# Mutational analysis of a minibinder against a Fido domain-containing protein

The binder covered a mostly helical surface of its target, a Fido domain-containing protein. This surface comprised a hydrophobic patch rich in leucine and valine, an adjoining region around a tryptophan, and a rim of serines and charged residues.

Target sequence: MSRPVEYLDLDDVLSLARSLLGDPPPIRDVGLLGSAVARPQTSVFGEDAYPDVHSKAAALLQSIVNNHPLVDGNKRLGWLATAVFLELNGVRASSATNDEVFDFVIWVTSSNPELDAIVHRLRLIVGSEVES

Starting binder, 94 residues: YKKDFEELDKLLDAGDVDGAEAKLNEIEAKIKADPKASKYAKKRHAVYKEMFDIFKRKGDVKVLLPSIKQIFDLLRYIHKRDGEGKDPAWDPNN

A model of the two together, with the target as the first chain:
């Protein structure tokens, strides 16, 4: 029996943005930020579109860094939100090296890869869920 | 503020939730009382506090506290390597 996933809501991510980037945070489009935050919970035909923690994290990251809800700081917010989400759900995002994460985030933004490729690389960088 | 954060990092590594919260509040009070508080100290405190608060509300905060420092350091690394982020609040010398 899998545990329920703990999601970040828009208020959580706005608070992260304020801490990271200042108050008010440099939001270009709050609707895009709201969509990014909601994406991990997306259901398609009554089924979870992103069935595991890593695919949910990849969707969150991709939406923040590529849809540019902020004027500035999308890469930093994208990783911060993704790392917090992973840690809440038993994946040690803090285990990844600085270069692995930076190269990954740049690759997502510059190469616009398919989500499956993002998920695959994310698993290699941060590993699997920690067994309780 | 360097010594304060060294003490905080030890409390986070130990999973000392009450100690870390008290130290975060202590640092906040010092910053509010100091018109010359460094931008880096303000940024580090704000980001640490927000992660702490989210972990406390939504997660097993004791287990998650050690991750706060490493996540912050990685955000600083991203800002440094990105080359376009010229925010002086991320320079530990400010």
């Amino acid at each position: 029996m899998s545990r329920p996933v703990e999601y970040l809501d828009l208020d959580d991510v706005l608070s992260l943005a304020r801490s990271l980037l200042g108050d008010p945070p440099p939001i270009r489009d709050v609707g895009l930020l709201g969509s990014a935050v909601a994406r991990p919970q997306t259901s398609v035909f009554g089924e979870d579109a992103y069935p595991d923690v890593h695919s949910k994290a990849a969707a969150l990251l991709q939406s923040i860094v590529n849809n540019h809800p902020l004027v500035d700081g999308n890469k930093r917010l994208g990783w911060l939100a993704t790392a917090v989400f992973l840690e809440l759900n038993g994946v040690r995002a803090s285990s990844a090296t600085n270069d692995e994460v930076f190269d990954f985030v740049i690759w997502v933004t510059s190469s616009n890869p398919e989500l499956d490729a993002i998920v695959h690389r994310l698993r290699l960088i941060v590993g699997s869920e920690v067994e309780s | 503020y360097k010594k304060d954060f060294e003490e905080l990092d030890k409390l986070l590594d130990a999973g000392d939730v009450d100690g870390a919260e008290a130290k975060l509040n202590e640092i906040e009070a010092k910053i509010k009382a100091d018109p010359k508080a460094s931008k880096y100290a303000k940024k580090r405190h704000a980001v640490y506090k927000e992660m702490f608060d989210i972990f406390k509300r939504k997660g097993d905060v004791k287990v998650l506290l050690p991750s706060i420092k490493q996540i912050f350091d990685l955000l600083r690394y991203i800002h440094k390597r990105d080359g376009e982020g010229k925010d002086p609040a991320w320079d530990p010398n400010n």

Binder helix 3 lay across target Leu16, Ser19, Leu20, Val84 and Leu88, while helix 4 ran from target Glu87 past Trp79 to Lys75 and Phe102. All complexes were modelled, and the binding outcomes were predicted from them rather than measured. Each variant added one mutation to the running best, initially the starting binder.

## 1. Arginine in place of Glu50

Glu50, in binder helix 3, rested against target Ser15, Leu16 and Ser19. Arginine, when placed in the running best, left predicted binding where it was. It touched the same three residues, suggesting that packing mattered more here than the sign of the charge. The mutation was not kept.

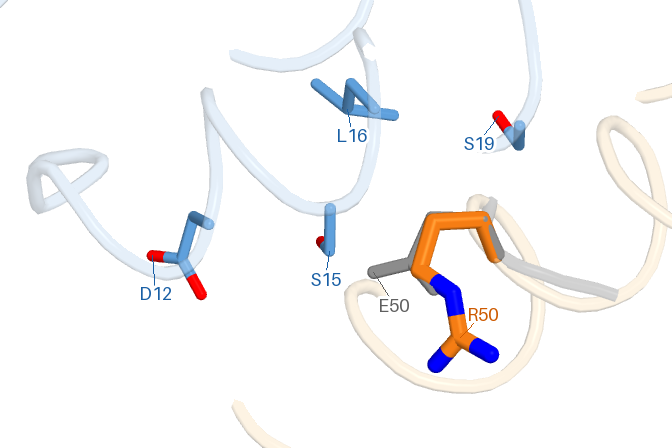
Arginine (orange) in place of binder Glu50 (gray), with target Asp12, Ser15, Leu16 and Ser19 in blue. Here and below, any dashes link polar atoms that lie close in one sampled model; the text follows the consensus of the predictions, so the two can differ.

## 2. Tyrosine in place of Glu50

The same glutamate, lying against target Ser15, Leu16 and Ser19, was changed to tyrosine. Predicted affinity for this variant went down, and it was discarded. Tyrosine reached both serines but not Leu16. Elsewhere, binder Ile54 gained contact with target Asp12, and binder His79 lost contact with target Arg76. The rigid ring may have fitted poorly between the helices.

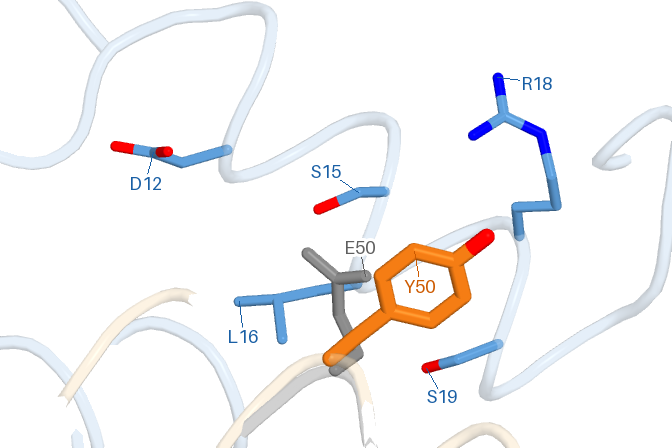
Tyrosine in place of binder Glu50, with target Ser15, Leu16, Arg18 and Ser19.

## 3. Methionine in place of Arg57

Arg57, in binder helix 3, formed a salt bridge with target Asp12. With the running best as the baseline, methionine kept predicted affinity level and was not adopted. It made no stable target contact. The bridge appeared dispensable, perhaps because binder Lys58 also paired with Asp12.

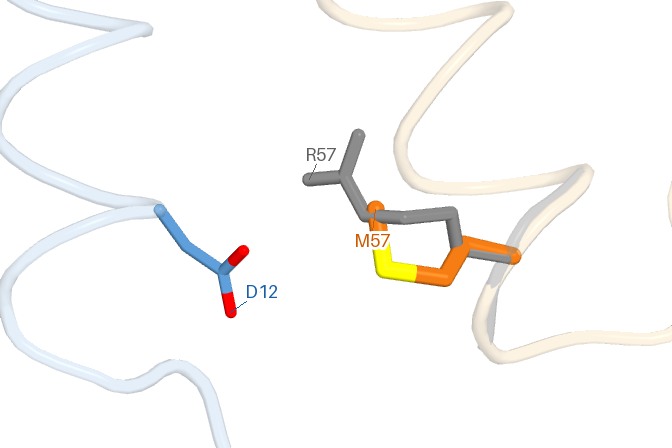
Methionine in place of binder Arg57, with target Asp12.

## 4. Glutamate in place of Gln70

Gln70, in binder helix 4, touched target Ser94. With glutamate, the binder was predicted to hold the target just as firmly. Glutamate preserved the contact and added a hydrogen bond to Ser94, while binder His79 gained one to target Arg76. These bonds may only have replaced bonds to water. Gln70 was retained.

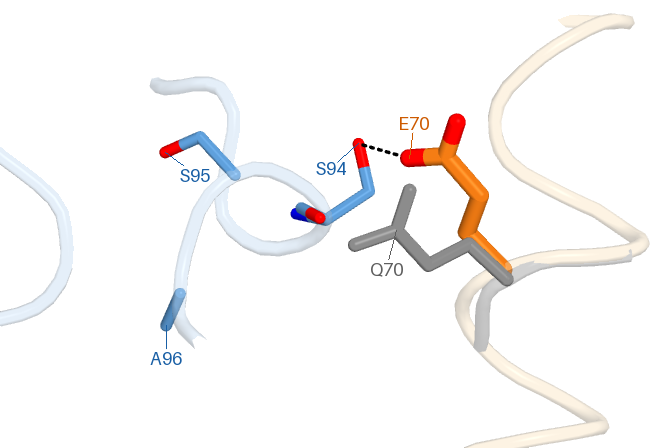
Glutamate in place of binder Gln70, with target Ser94, Ser95 and Ala96.

## 5. Arginine in place of Lys43

Lys43, in binder helix 3, lay against target Leu20 and hydrogen-bonded to its backbone. Arginine, when placed in the running best, shifted predicted binding favorably. It still touched Leu20 but bonded to the backbone of target Ser19, and binder Trp90 now bonded to the Leu20 backbone. The longer side chain may have let both backbone sites be satisfied at once. This variant became the running best.

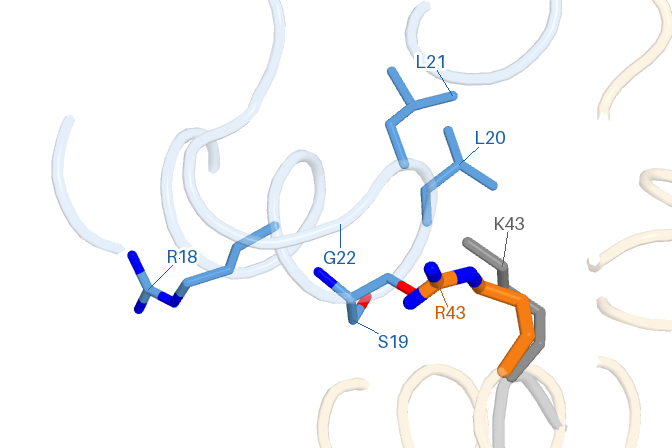
Arginine in place of binder Lys43, with target residues Arg18 through Gly22.

## 6. Alanine in place of Lys10

Lys10, in binder helix 1, had no consistent contact with the target. Predicted affinity for the alanine variant stayed the same. Alanine was likewise unengaged, as expected for a position away from the interface, and it was not carried forward.

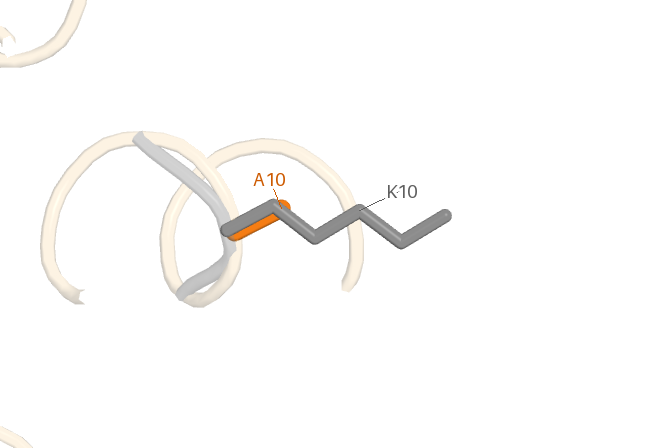
Alanine in place of binder Lys10, with no target residue near enough to be drawn.

## 7. Phenylalanine in place of Trp90

Trp90, in a binder loop, covered target Leu20 and hydrogen-bonded to its backbone. Relative to the running best, phenylalanine kept computed affinity at baseline. It still covered Leu20 but could not form the bond, and binder Arg43 lost its bond to target Ser19. New packing of binder Val47 against Leu20 and a salt bridge from binder Asp87 to target Arg76 may have compensated. Trp90 was retained.

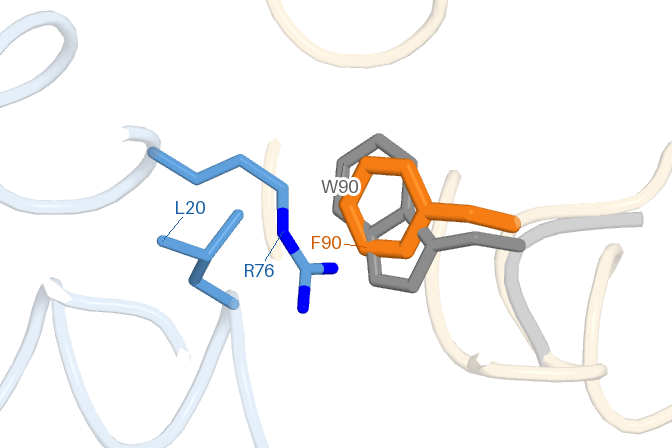
Phenylalanine in place of binder Trp90, with target Leu20 and Arg76.

## 8. Glutamine in place of Arg57

Binder Arg57, still paired with target Asp12, was changed to glutamine. With this mutation, the modelled binder held the target just as firmly. Glutamine found no lasting partner, and binder Lys58 lost its salt bridge to target Asp9. As with methionine, the charge at position 57 seemed to contribute little. The running best was unchanged.

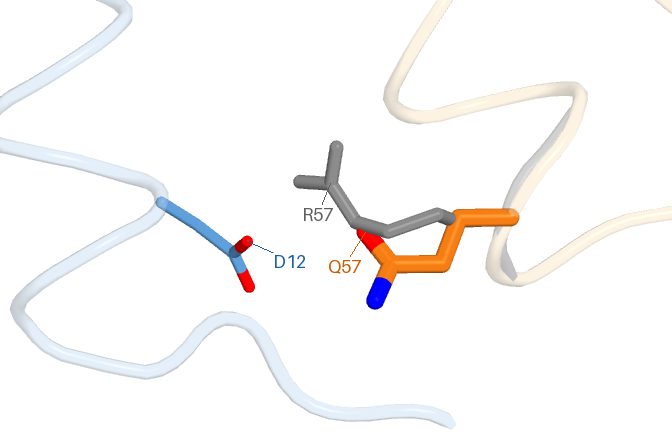
Glutamine in place of binder Arg57, with target Asp12.

## 9. Methionine in place of Glu50

Binder Glu50 contacted target Ser15, Leu16 and Ser19. Methionine, when placed in the running best, left predicted binding where it was and was not kept. Like arginine, and unlike tyrosine, it maintained contact with Leu16 as well as the serines, consistent with a site more sensitive to shape than to polarity.

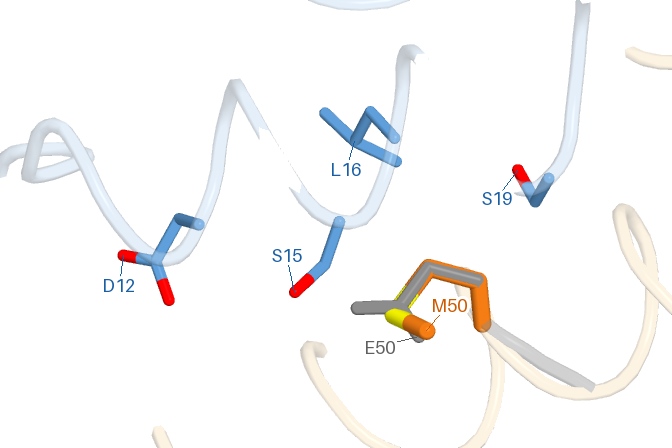
Methionine in place of binder Glu50, with target Asp12, Ser15, Leu16 and Ser19.

## 10. Serine in place of Lys58

Lys58, in binder helix 3, touched target Glu6 and Leu88, hydrogen-bonded to the Tyr7 backbone, and formed salt bridges with Asp9 and Asp12. Predicted affinity for the serine variant stayed about the same. Serine only grazed Glu6 and Leu88, but binder Ile54 gained contact with target Val84 and Leu88. This hydrophobic packing may have offset the lost polar interactions. Lys58 was retained.

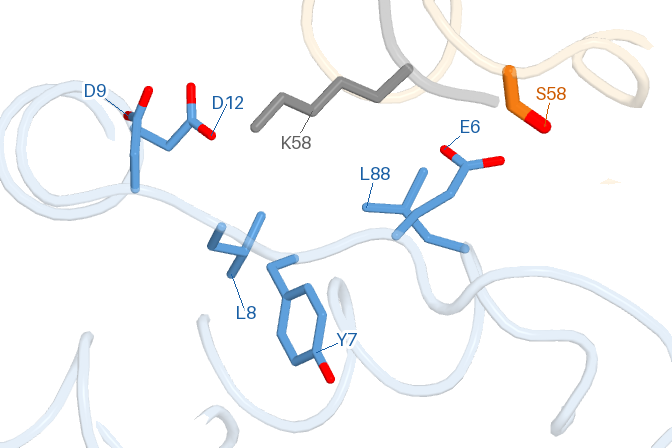
Serine in place of binder Lys58, with target Glu6, Tyr7, Asp9, Asp12 and Leu88.

## 11. Glutamine in place of Leu74

Leu74, in binder helix 4, sat against target Trp79, Asn98 and Val101. With the running best as the baseline, glutamine raised predicted affinity. It remained against Trp79 and Val101 while hydrogen-bonding to Trp79 and to the backbone of target Ala93 and Ala96. Binder Gln70 gained a bond to target Asn98, and binder Ile71 gained contact with target Glu87 and Ser94. The amide probably satisfied polar groups that leucine could only cover. This variant, which also carried Arg43, became the running best.

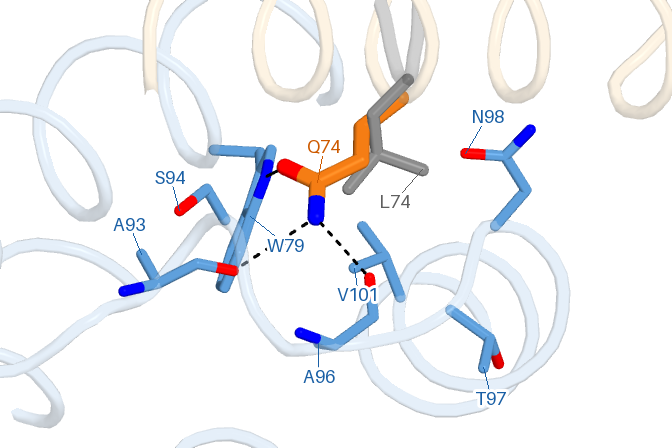
Glutamine in place of binder Leu74, with target Trp79, Ala93, Ala96, Asn98 and Val101.

## 12. Histidine in place of Ser67

Ser67, in binder helix 4, touched target Glu87 and hydrogen-bonded to Glu87 and Ser94. With histidine, the binder was predicted to hold the target just as firmly. The ring lay against target Glu87, Arg92 and Ser94 but bonded only to Ser94, and binder Glu84 was no longer near the like-charged target Asp72. Gains and losses may have cancelled. Ser67 was retained.

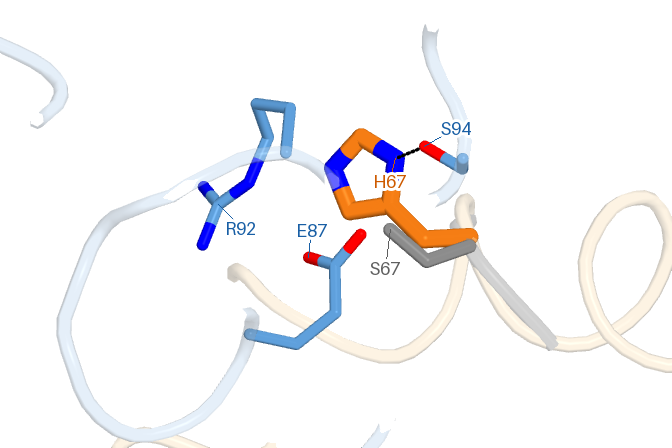
Histidine in place of binder Ser67, with target Glu87, Arg92 and Ser94.

## 13. Proline in place of Asp60

Asp60, in the loop between binder helices 3 and 4, made no persistent target contact. Proline, when placed in the running best, left computed binding where it was. It made no such contact either, and any stiffening of the loop apparently brought no benefit. It was not adopted.

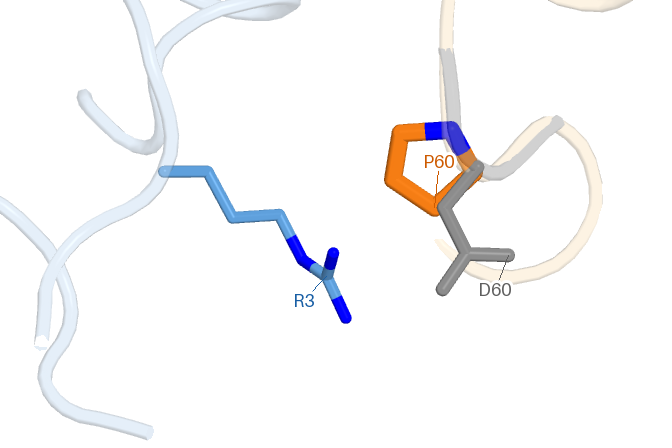
Proline in place of binder Asp60, with target Arg3.

## 14. Glutamate in place of Asp82

Asp82, in binder helix 4, lay against target Lys75 in a salt bridge. Predicted affinity for the glutamate variant stayed the same. Both the packing and the bridge persisted, probably because the flexible lysine accommodated the extra methylene. Asp82 was retained.

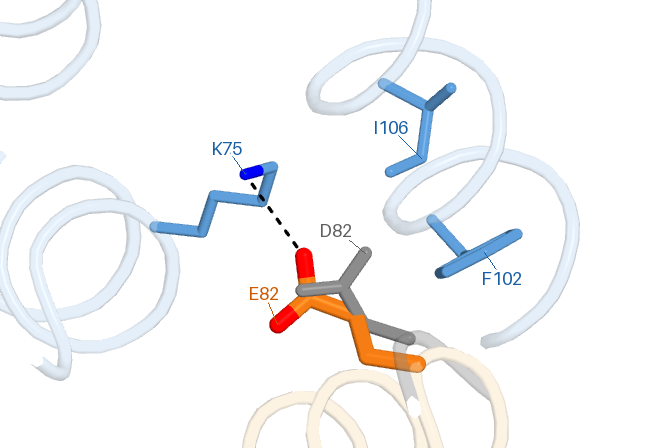
Glutamate in place of binder Asp82, with target Lys75, Phe102 and Ile106.

## 15. Aspartate in place of Glu50

Binder Glu50, against target Ser15, Leu16 and Ser19, was shortened to aspartate. Relative to the running best, this kept predicted affinity at baseline. Aspartate preserved the packing and added hydrogen bonds to both serines and the Leu16 backbone. The cost of stripping water from its carboxylate may have offset them. The mutation was not kept.

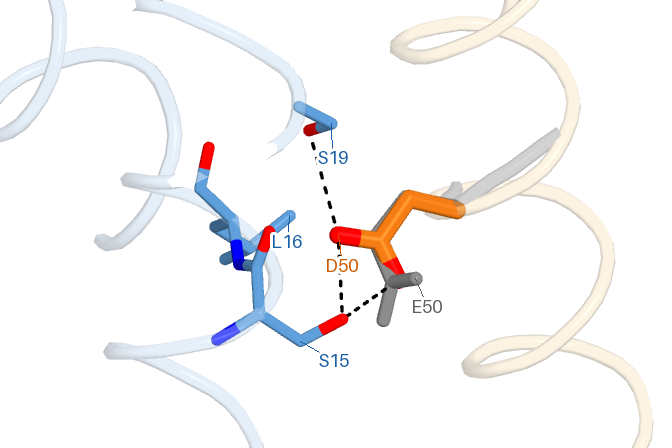
Aspartate in place of binder Glu50, with target Ser15, Leu16 and Ser19.

## 16. Tryptophan in place of Gln74

Binder Gln74 touched target Trp79 and Val101 and hydrogen-bonded to Trp79 and the backbone of Ala93 and Ala96. With tryptophan, the binder was predicted to hold the target less firmly. The indole spread onto target Ala93, Ser94, Ala96 and Asn98 but kept only the bond to Ala96. Binder Ser67 lost its bond to target Ser94, and binder Gln70 lost its contact with Ser94 and its bond to Asn98, although binder Lys58 gained interactions with target Glu6 and Asp12. The bulky ring probably disrupted the polar network, and the variant was discarded.

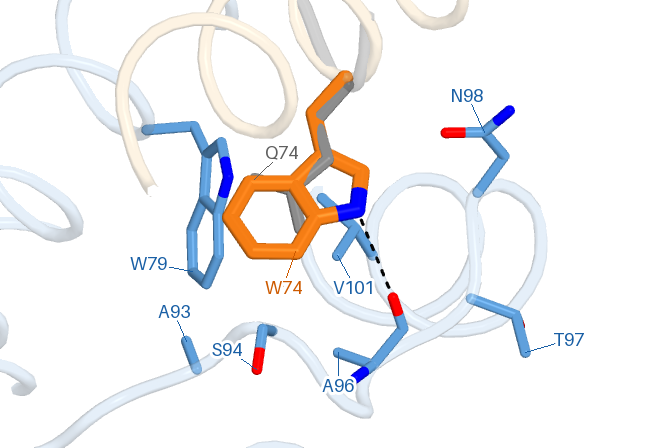
Tryptophan in place of binder Gln74, with target Trp79, Ala93, Ser94, Ala96, Asn98 and Val101.

## Final design and target preferences

The best design carried arginine in place of Lys43 and glutamine in place of Leu74. Its predicted binding was far better than that of the starting binder, and its interface was modelled with confidence.

Final sequence: YKKDFEELDKLLDAGDVDGAEAKLNEIEAKIKADPKASKYAKRRHAVYKEMFDIFKRKGDVKVLLPSIKQIFDQLRYIHKRDGEGKDPAWDPNN

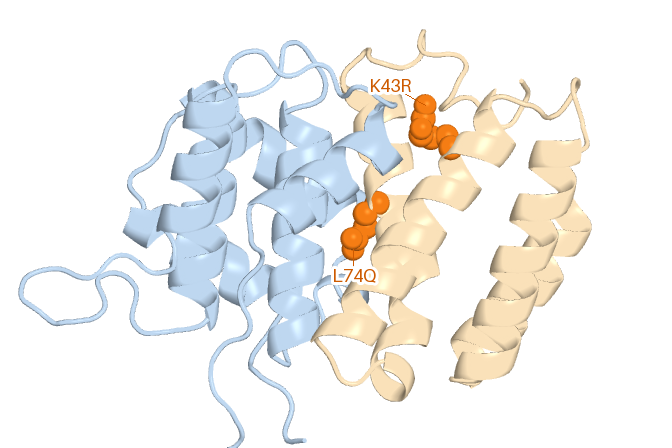
The final complex, with the target in pale blue, the binder in pale orange and the mutated side chains as orange spheres.

The predictions favored side chains that combined packing with hydrogen bonds to the target backbone: arginine at binder position 43, beside target Ser19 and Leu20, and glutamine at position 74, between target Trp79, Ala93 and Ala96. Binder Met51, Ile54, Phe55, Leu64, Ile71, Leu75 and Ile78 formed the hydrophobic center of the interface, while Tyr77 and Arg81 engaged target Asp99 and Phe102. These residues were not varied, so their importance was inferred from contacts alone.

The salt bridges at binder positions 57 and 58 appeared individually dispensable, and histidine at 67, glutamate at 70 or 82, and phenylalanine at 90 were tolerated without predicted gain. Position 50 accepted acidic, basic and nonpolar side chains, all of which stayed in contact with target Leu16. The predictions disfavored tyrosine at 50 and tryptophan at 74, suggesting that bulky aromatic rings are best avoided at both sites.